Interviewer: The target is an acylphosphatase from Candidatus Woesearchaeota, and the binder is a nanobody. Both chains are numbered sequentially.

Target: MPDKCVRLVITGKVQGVGFREFARQRADCLSIKGYVRNRRDGSLEILALGDEKAVNSFIKECRRGPLMTHIEGFKESAADPAECSSDEDEDGFYVRGL

Starting binder: QVQLVESGGGLVRTGGSLRLSCAASGSLLRYNAMKWYRQAPGLQREWIATIMYGGPPVYASSVEGRFTGSRENEETVYLYLNNLEPEDTAVYYCEVITYPPTRRYWGQGTQVTVSS

Predicted structure:
């Protein structure tokens, strides 16, 4: 059973650097549900739901980001599992548009 | 052509140990993580471990400290199951996901049965 759900808001040079695909591939490896999207203010938003150890590892990966990234801020907060509780997609992690 | 084959399952008593293998053909394990899942009767598949390419393995909370994964070479990954409990009874599967495009490869599974 999944036992951790977080929202990450990442600021800096984080759009246009491959971060969304980086996050999707890492989430697939760790069986994480949720999404990643660019926000209009230039930040990146990630919702991640999964096993606590998997989510913790995923957060560590996101704090590094892809090579072209420059992270200036990284906010982590608890999130409501209902926001990504659909079983319609087995891996359930996707890239969202704005 | 890629094939994944799990092996090493069997019947063991509580407290026992097994070594599972996942054998992959082709060059799929080169640069890709290998995931382990299990599925008990009537339950959904449960992710239990990822053997990372280029990093330490990650384990689910339910198995951390008891299961250890290792990459033998570019064709074989092991999962060592220690201190087994009846709740570990399941079919164990390995999976590789490749990019691009996204493709998922699964084995047929190997049965692990843990008796009281």
């Amino acid at each position: 059973m999944p036992d951790k759900c977080v929202r990450l808001v990442i600021t800096g040079k984080v759009q246009g650097v491959g971060f969304r695909e980086f996050a999707r591939q890492r989430a697939d490896c760790l069986s994480i549900k949720g999404y990643v999207r660019n926000r209009r203010d230039g930040s990146l938003e990630i919702l991640a739901l999964g096993d606590e150890k998997a989510v913790n590892s995923f957060i560590k990966e996101c704090r590094r980001g892809p090579l072209m990234t420059h992270i200036e801020g990284f906010k982590e907060s608890a999130a409501d599992p209902a926001e990504c509780s659909s079983d319609e997609d087995e891996d359930g992690f996707y890239v969202r548009g704005l | 052509q890629v094939q994944l084959v799990e092996s090493g399952g069997g019947l063991v008593r509580t407290g026992g140990s097994l070594r599972l293998s996942c054998a992959a053909s082709g060059s799929l394990l080169r640069y890709n993580a290998m995931k382990w899942y299990r599925q008990a009767p009537g339950l959904q598949r449960e992710w239990i471990a990822t053997i990372m390419y280029g990093g330490p393995p990650v384990y689910a909370s339910s198995v951390e400290g008891r299961f250890t994964g290792s990459r033998e070479n570019e064709e074989t990954v092991y999962l060592y199951l220690n201190n087994l409990e009846p709740e570990d009874t399941a079919v164990y599967y390995c999976e590789v996901i490749t990019y691009p495009p996204t493709r998922r490869y699964w084995g047929q599974g190997t049965q692990v049965t843990v008796s009281s």

Every structure here is computed, and every change in binding is read from how a structure prediction model rates each variant's interface, so nothing has been measured.

Interviewer: The starting design is the first reference. Round one brings Y99R and R104N, both in CDR3. Good idea or bad idea for binding?

Designer: In the reference, the binder's Y99 lies against the target's R24, Q25 and D28 and hydrogen-bonds to D28, while R104 forms a salt bridge with D28. Bad idea; predicted binding drops sharply, and the reference stays. The model finds no placement it trusts, so there are no new contacts to read. Perhaps a positive charge at 99 sits poorly beside the target's R24, but the two substitutions can't be separated.

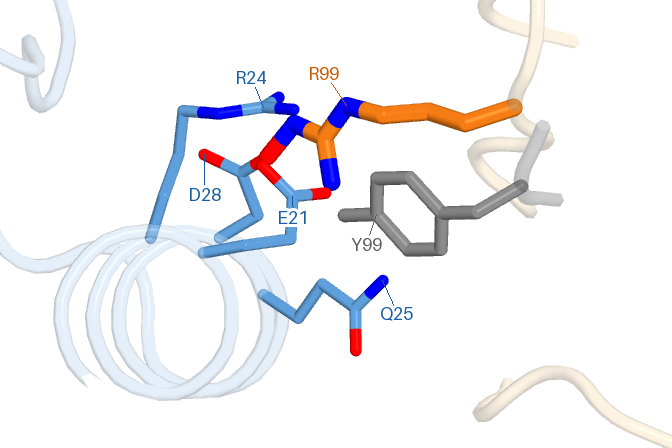
Close-up of Y99R near the target's E21, R24, Q25 and D28, with the old side chain gray, the new one orange and target residues blue. Here and below, any dashes link polar atoms that lie close in one sampled model; only those that persist from model to model count as bonds in the text.

Interviewer: Next, Y99K with R104P. Does this variant gain or lose affinity for the target?

Designer: The same two CDR3 residues are at stake: Y99 against the target's R24, Q25 and D28, and R104 paired with D28. It loses affinity in the prediction, by a wide margin, so the reference is unchanged. Again no dependable pose emerges. Lysine lacks tyrosine's aromatic ring, and proline can't carry arginine's charge, so both old interactions are plausibly lost.

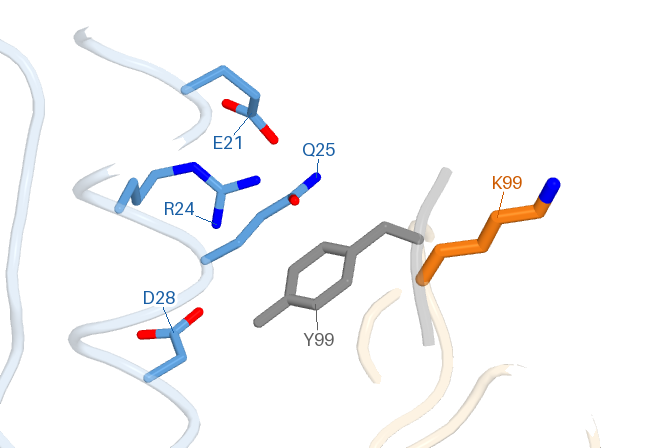
Close-up of Y99K, drawn with the target's E21, R24, Q25 and D28.

Interviewer: How does Y59F plus Y99R compare with the reference?

Designer: Y59, in CDR2, only grazes the target's D51 and K53. Y99 has the fuller contacts already described, with R24, Q25 and D28. The pair probably underperforms the reference by a lot, and it isn't carried forward. The model can't settle on a binding arrangement. Y59F is a mild change, removing just a hydroxyl, so swapping the ring at 99 for a charged chain looks the likelier problem. That is an inference, not something this round isolates.

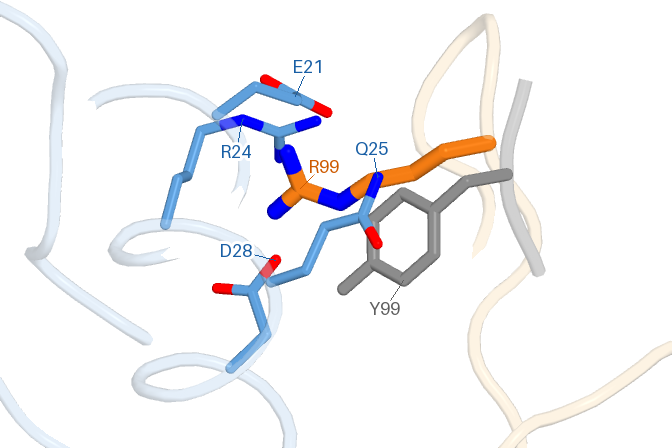
Close-up of Y99R, the variant laid onto the earlier design's pose, with the target's E21, R24, Q25 and D28.

Interviewer: Now Y99E and R104M. Good idea or bad idea?

Designer: In the reference, both binder residues engage the target's D28, Y99 by a hydrogen bond and R104 by a salt bridge, and Y99 also touches R24 and Q25. Bad idea; binding is predicted to fall steeply, and the reference holds. No credible pose comes back. Glutamate would bring a negative charge near the negative D28, while methionine gives up the positive charge that paired with it. Either could hurt, and they arrive together.

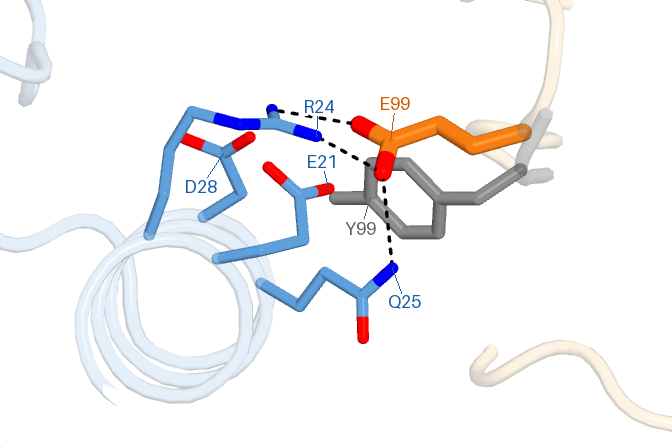
Close-up of Y99E, with the target's E21, R24, Q25 and D28.

Interviewer: Round five has three substitutions: V58R and Y59M in CDR2, and Y99L in CDR3. Does the variant gain or lose affinity?

Designer: V58 rests on the target's L30 and S57, Y59 brushes D51 and K53, and Y99 holds R24, Q25 and D28. The variant loses affinity, with a large predicted drop, so the reference remains. The model offers no trustworthy complex. Arginine is much bulkier than valine and charged, a doubtful neighbor for the greasy L30. Leucine also lacks tyrosine's ring and hydroxyl. The blame can't be divided among the three.

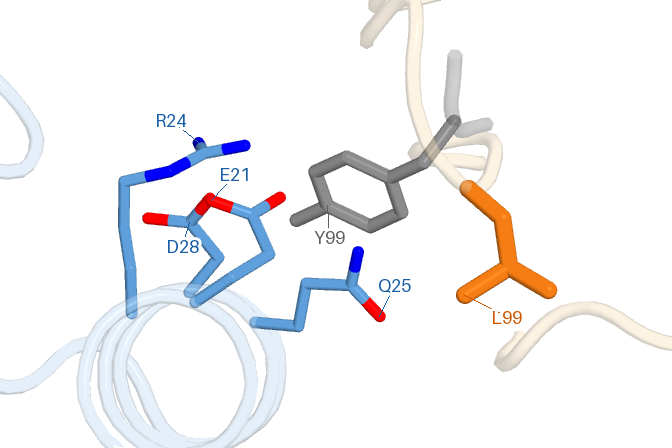
Close-up of Y99L, the variant laid onto the earlier design's pose, with the target's E21, R24, Q25 and D28.

Interviewer: Evaluate V58F with Y99Q against the reference.

Designer: V58 sits on the target's L30 and S57, and Y99 covers R24, Q25 and D28. The variant probably underperforms the reference, again by a large margin, and is set aside. No reliable pose appears. Phenylalanine is greasy like valine but much larger, so it may not fit the same space. Glutamine is polar but has no ring to replace tyrosine's. The two effects remain entangled.

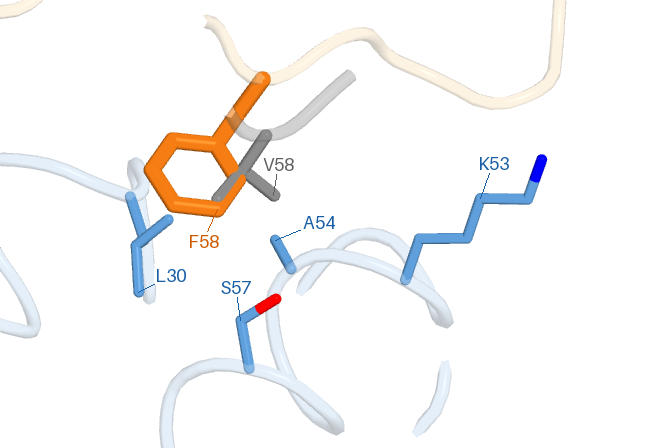
Close-up of V58F, with the target's L30, K53, A54 and S57.

Interviewer: Next come K35E in CDR1, T50L in CDR2 and R104H in CDR3. Good idea or bad idea for binding?

Designer: K35's side chain hydrogen-bonds to the backbone of the target's D28 and to S31, and it rests on C29. T50 hydrogen-bonds to C29's backbone and touches that residue, and R104 pairs with D28. Neither, really: predicted binding holds about steady, and the reference is kept. But the binder now docks differently. E35 forms a salt bridge with the target's R20, L50 lies against G16 and V17, and H104 hydrogen-bonds to Q15. Reversing the charge at 35 plausibly favors a positive partner such as R20. Because the pose moves, this says little about what the original site tolerates.

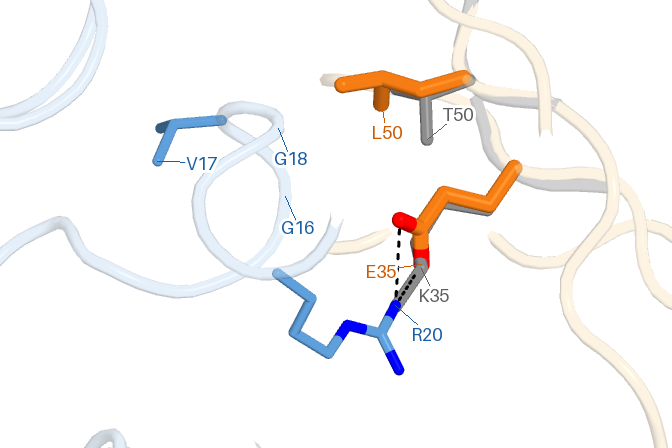
Close-up of K35E and T50L, the old binder laid onto the new pose, with the target's G16, V17, G18 and R20.

Interviewer: Then N32M in CDR1 with G54D in CDR2. Does this variant gain or lose affinity?

Designer: Neither N32 nor G54 has a steady contact with the target in the reference. The variant gains affinity, a plain predicted improvement, so both substitutions carry forward into a new reference. M32 now rests on the target's Q25, R26 and C29, and the binder's M52 picks up contact with L30. Methionine's longer, greasier side chain probably supplies contact that asparagine didn't. D54 still has no steady partner, so its share is unclear.

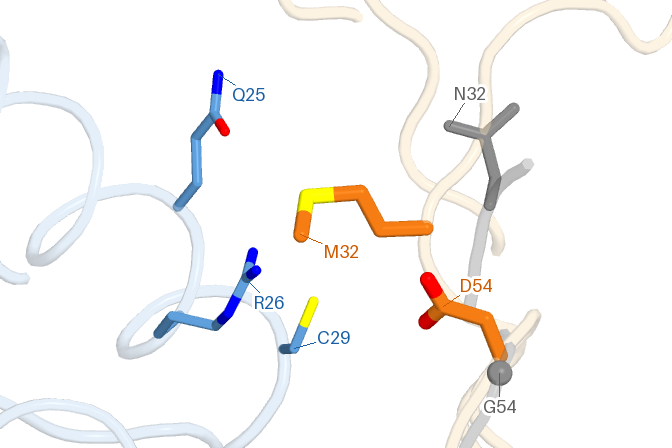
Close-up of N32M and G54D, with the target's Q25, R26 and C29.

Interviewer: On that new reference, consider I97V, P100G and R103Q, all in CDR3. How does the variant compare?

Designer: I97 lies against the target's D28, while P100 and R103 make no steady contact. The variant probably outperforms the reference, by a plain margin, and all three substitutions carry forward. V97 now rests on the target's C29, G100 grazes R24, and Q103 still touches nothing steadily. Y99 loses its side contact with Q25. Glycine is more flexible than proline, which may let the loop settle better, but the contacts don't show which substitution matters most.

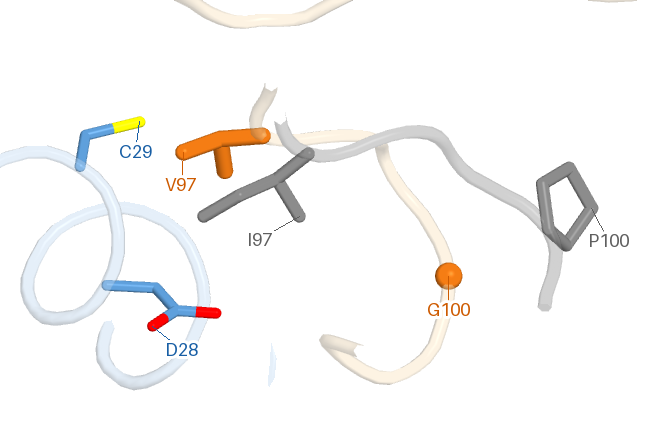
Close-up of I97V and P100G, with the target's D28 and C29.

Interviewer: Against this updated reference, V58Y, G100Q and T102N: good idea or bad idea?

Designer: V58, in CDR2, touches the target's L30 and S57. In CDR3, G100 grazes R24, and T102 both hydrogen-bonds to D28 and rests on it. Bad idea; binding is predicted to drop, plainly though not drastically, and the reference stays. Y58 keeps both of V58's contacts, but N102 and Q100 have no steady ones. P101 gains R24, while M32 loses R26 and V97 loses C29. Losing T102's hold on D28 is a likely part of the cost, though three substitutions change at once.

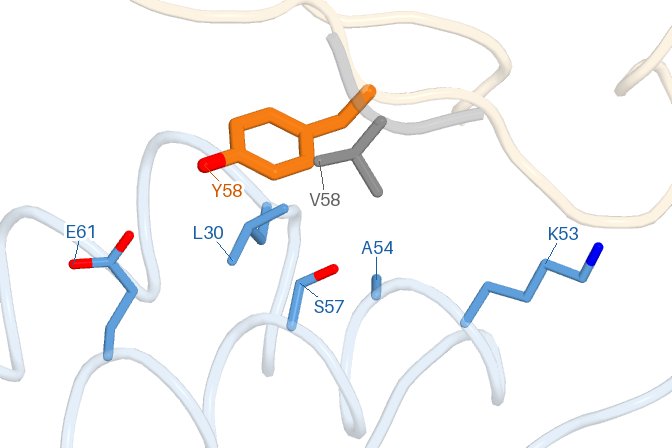
Close-up of V58Y, with the target's L30, K53, A54, S57 and E61.

Interviewer: Now K35S, V58S and G100Q. Does the variant gain or lose affinity for the target?

Designer: K35, in CDR1, bonds to D28's backbone and to S31 on the target and rests on C29. V58 covers L30 and S57, and G100 grazes R24. It loses affinity, with a large predicted drop, so nothing carries forward. The model has no confidence in any one arrangement. Serine is far shorter than lysine and less greasy than valine, so it may leave both spots underfilled. Which loss counts most isn't resolved.

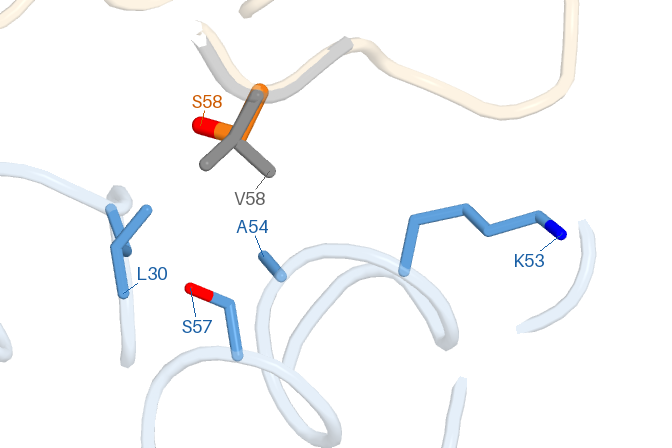
Close-up of V58S, the variant laid onto the earlier design's pose, with the target's L30, K53, A54 and S57.

Interviewer: How do V58L in CDR2 and T102Q in CDR3 fare beside the reference?

Designer: V58 rests on the target's L30 and S57, and T102 hydrogen-bonds to D28 and lies against it. The pair probably underperforms the reference by a lot, and the reference is kept. L58 still meets L30 but loses S57, and Q102 has no steady contact. Elsewhere, M32 loses R26, while K35 and V97 lose C29. Both new side chains are larger than the old ones, which may disturb a close fit, but neither substitution is tested alone.

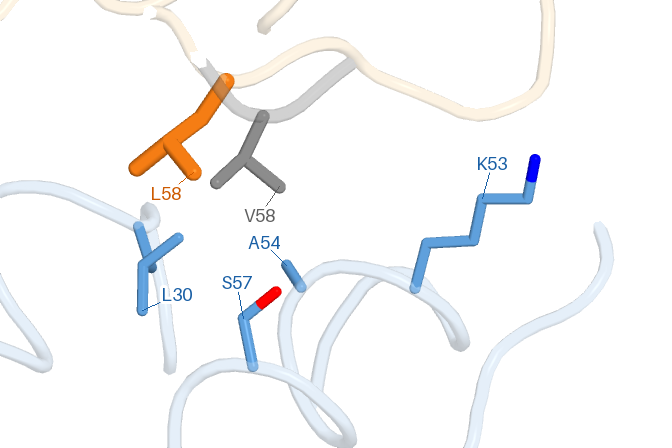
Close-up of V58L, with the target's L30, K53, A54 and S57.

Interviewer: K35P, Y59D and Y99D come together next. Good idea or bad idea for binding?

Designer: K35 makes its hydrogen bonds to D28's backbone and S31 and rests on C29. Y59 brushes the target's D51 and K53. In this reference, Y99 holds Q25 through a hydrogen bond from its own backbone. Bad idea; a large drop is predicted, and the reference stands. P35 keeps only C29. D59 forms a salt bridge and a backbone hydrogen bond with K53, but the binder's E64 loses its own salt bridge to that lysine. D99 keeps the backbone bond to Q25. W47 gains L30, and M32 loses C29. Proline's side chain can't hydrogen-bond as lysine's does, a plausible cost among several changes.

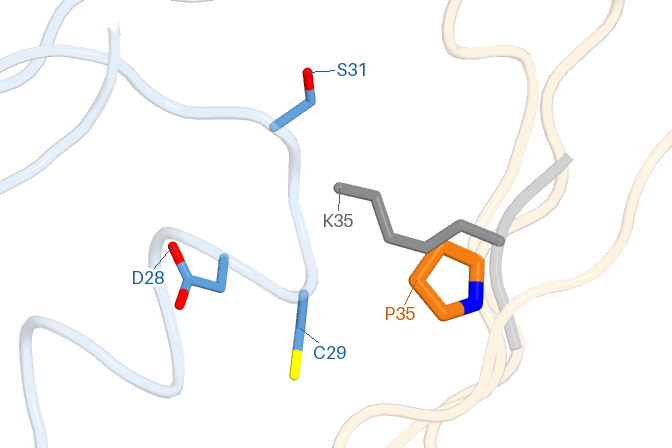
Close-up of K35P, with the target's D28, C29 and S31.

Interviewer: Then Y59H with Y99L. Does the variant gain or lose affinity?

Designer: Y59 only skims the target's D51 and K53, and Y99 hydrogen-bonds to Q25 through its backbone. Neither; affinity is predicted to stay about the same, and the reference is retained. H59 skims the same two residues, and L99 is left with a faint touch on Q25. E64 loses its salt bridge with K53. Position 59 has little contact to lose, which may explain its tolerance. Leucine at 99 also appears in round five, in a variant predicted far worse, but there it comes with other substitutions on an earlier reference.

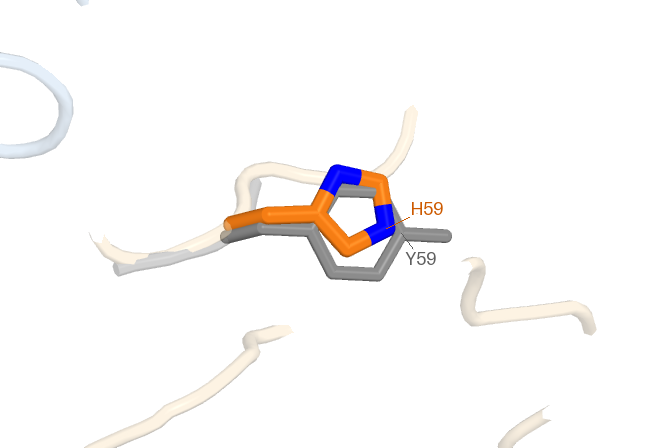
Close-up of Y59H, with no target residue close enough to be drawn.

Interviewer: Consider M32A in CDR1 and Y99F in CDR3. How does this variant compare with the reference?

Designer: M32 rests on the target's Q25, R26 and C29, and Y99's backbone bonds to Q25. The variant probably underperforms the reference, by a plain margin, so the reference stays. A32 has no steady contact. F99 lies against Q25 and C29, D54 gains a salt bridge with R26, and V97 loses C29. Alanine is probably too short to replace methionine's reach, though this round doesn't isolate it.

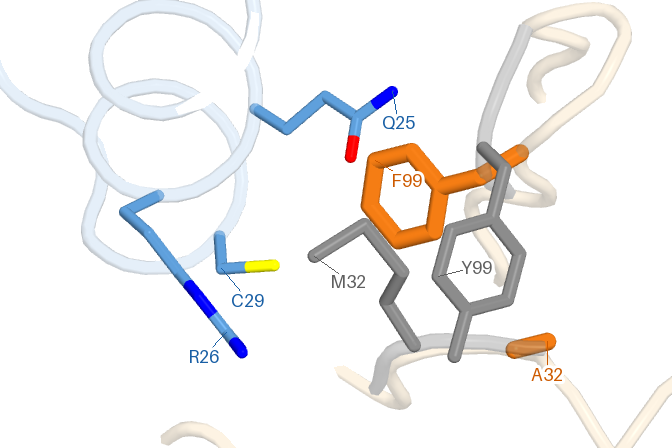
Close-up of Y99F and M32A, with the target's Q25, R26 and C29.

Interviewer: What about T50I and Y59M in CDR2 with T102S in CDR3? Good idea or bad idea?

Designer: T50 hydrogen-bonds to C29's backbone on the target and rests on that residue. Y59 grazes D51 and K53, and T102 bonds to and touches D28. Bad idea; predicted binding falls heavily, and the reference is unchanged. I50 turns to L30, while M59 and S102 have no steady contact. K35's hydrogen bond moves from D28's backbone to C29's, and its contact with C29 goes. W47 loses A54, V58 gains K53 and S61 gains M1. Isoleucine has no hydroxyl to keep T50's hydrogen bond, which may matter, but the whole set changes together.

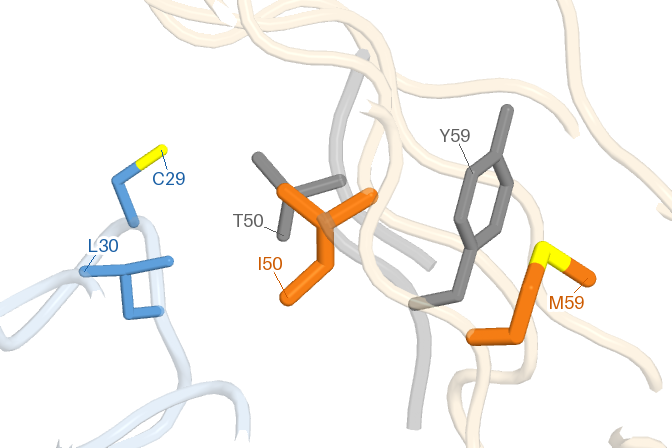
Close-up of T50I and Y59M, with the target's C29 and L30.

Interviewer: Next, T50R and M52Y in CDR2 with T102E in CDR3. Gain or loss of affinity?

Designer: On the target side, T50 bonds to C29's backbone and touches C29, M52 also rests on C29, and T102 holds D28. The variant loses affinity, by a large predicted margin, and the reference remains. No pose earns the model's trust. Arginine is much larger than threonine, and glutamate would put a second negative charge near D28. Either is a reasonable suspect; neither is proven.

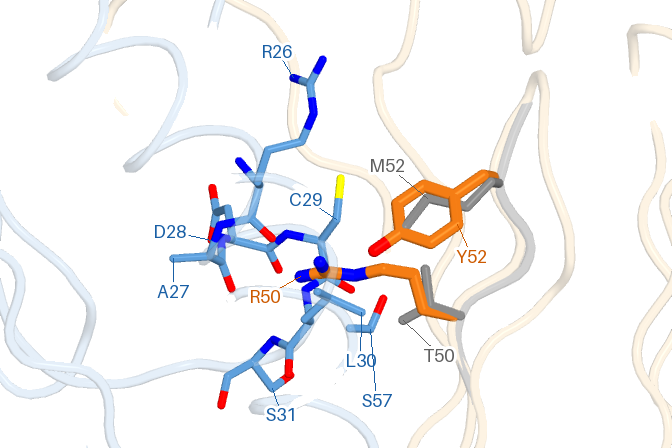
Close-up of T50R and M52Y, the variant laid onto the earlier design's pose, with the target's R26, A27, D28, C29, L30, S31 and S57.

Interviewer: Evaluate T50S with Y99F against the reference.

Designer: T50 hydrogen-bonds to the backbone of the target's C29 and rests on it, while Y99 bonds to Q25 through its own backbone. The variant probably matches the reference, which therefore stays. S50 keeps the hydrogen bond to C29's backbone but not the packing, F99 keeps the backbone bond to Q25, and V97 gains D28. Serine retains threonine's hydroxyl, which likely explains why this swap is tolerated.

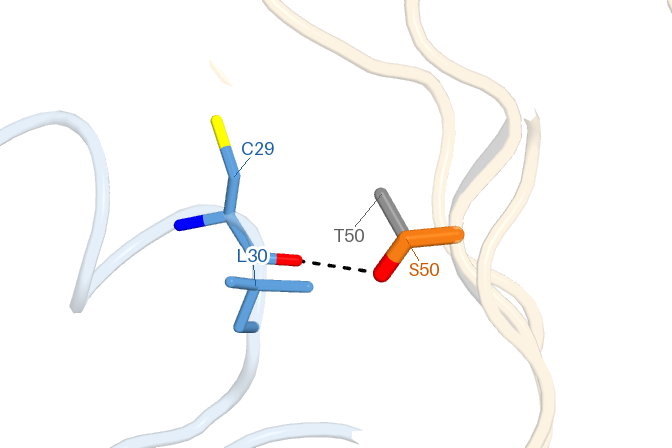
Close-up of T50S, with the target's C29 and L30.

Interviewer: And Y31F with M32E, both in CDR1: good idea or bad idea for binding?

Designer: Y31 has no steady target contact, while M32 rests on the target's Q25, R26 and C29. Bad idea; a plain drop is predicted, and the reference keeps its place. F31 still touches nothing steadily. E32 keeps Q25 and C29 and adds a salt bridge with R26, so the contacts don't explain the drop. Perhaps a charged side chain suits this partly greasy spot less well than methionine, but that's only an inference.

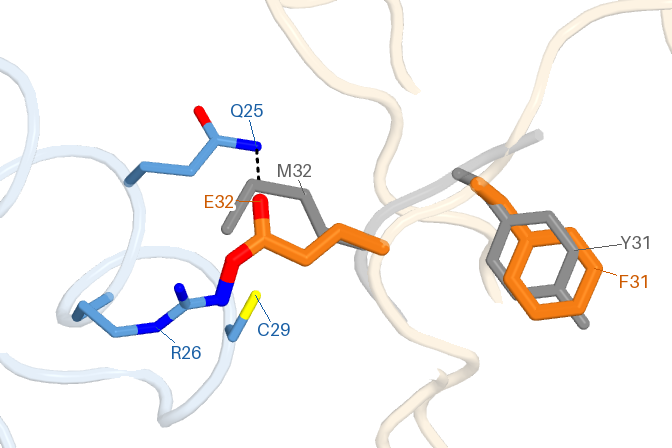
Close-up of M32E and Y31F, with the target's Q25, R26 and C29.

Interviewer: Which design finishes as the overall best?

Designer: The reference from the ninth round, carrying N32M, G54D, I97V, P100G and R103Q. It is predicted to bind far better than the starting design, with moderate confidence in its modelled interface.

Final binder: QVQLVESGGGLVRTGGSLRLSCAASGSLLRYMAMKWYRQAPGLQREWIATIMYDGPPVYASSVEGRFTGSRENEETVYLYLNNLEPEDTAVYYCEVVTYGPTQRYWGQGTQVTVSS

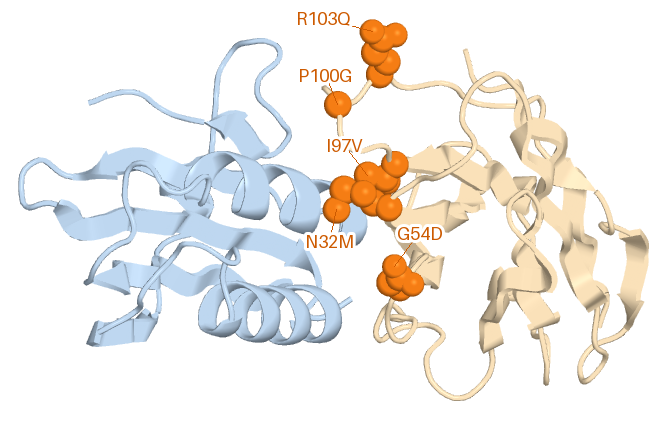
The whole final complex, target pale blue and binder pale orange, with the side chains that differ from the start as orange spheres.

Interviewer: So what does this target want from a binder?

Designer: The predictions favor a compact, mostly uncharged surface around the target's C29, with polar groups placed to hold D28. At 32, a long, greasy side chain is favored: methionine arrives with a gain, and the variants carrying alanine or glutamate there both fall. V97, A33 and M52 also rest on C29. At 50, keep a small side chain with a hydroxyl. Serine is tolerated, while the isoleucine and arginine variants drop sharply, though always with other substitutions.

For D28, keep K35 and T102. Serine or proline at 35 comes with large losses, and glutamate there comes with a different pose. Asparagine, glutamine, serine and glutamate at 102 all appear in weaker variants. None is tested alone, but the pattern is consistent.

At 58, valine suits L30 and S57. Every replacement, whether larger, smaller or charged, sits in a variant predicted worse, always in company. Position 59 looks more forgiving, since histidine there holds steady. Position 99 depends on context: changes to tyrosine accompany collapse in the starting design, yet phenylalanine and leucine each appear in a variant that holds steady later. Charged residues at 99 have only poor results.

At the edge, W47 covers S31, D51 and A54, S61 bonds to D51, and E64 pairs with K53. The first two are never substituted, so their importance is untested. E64 isn't either, but its salt bridge disappears in one variant that holds steady, so it may not be essential. What to avoid, then, is bulk or charge at 50 and 58, a negative charge facing D28, and the loss of the side chains that hold D28 and C29.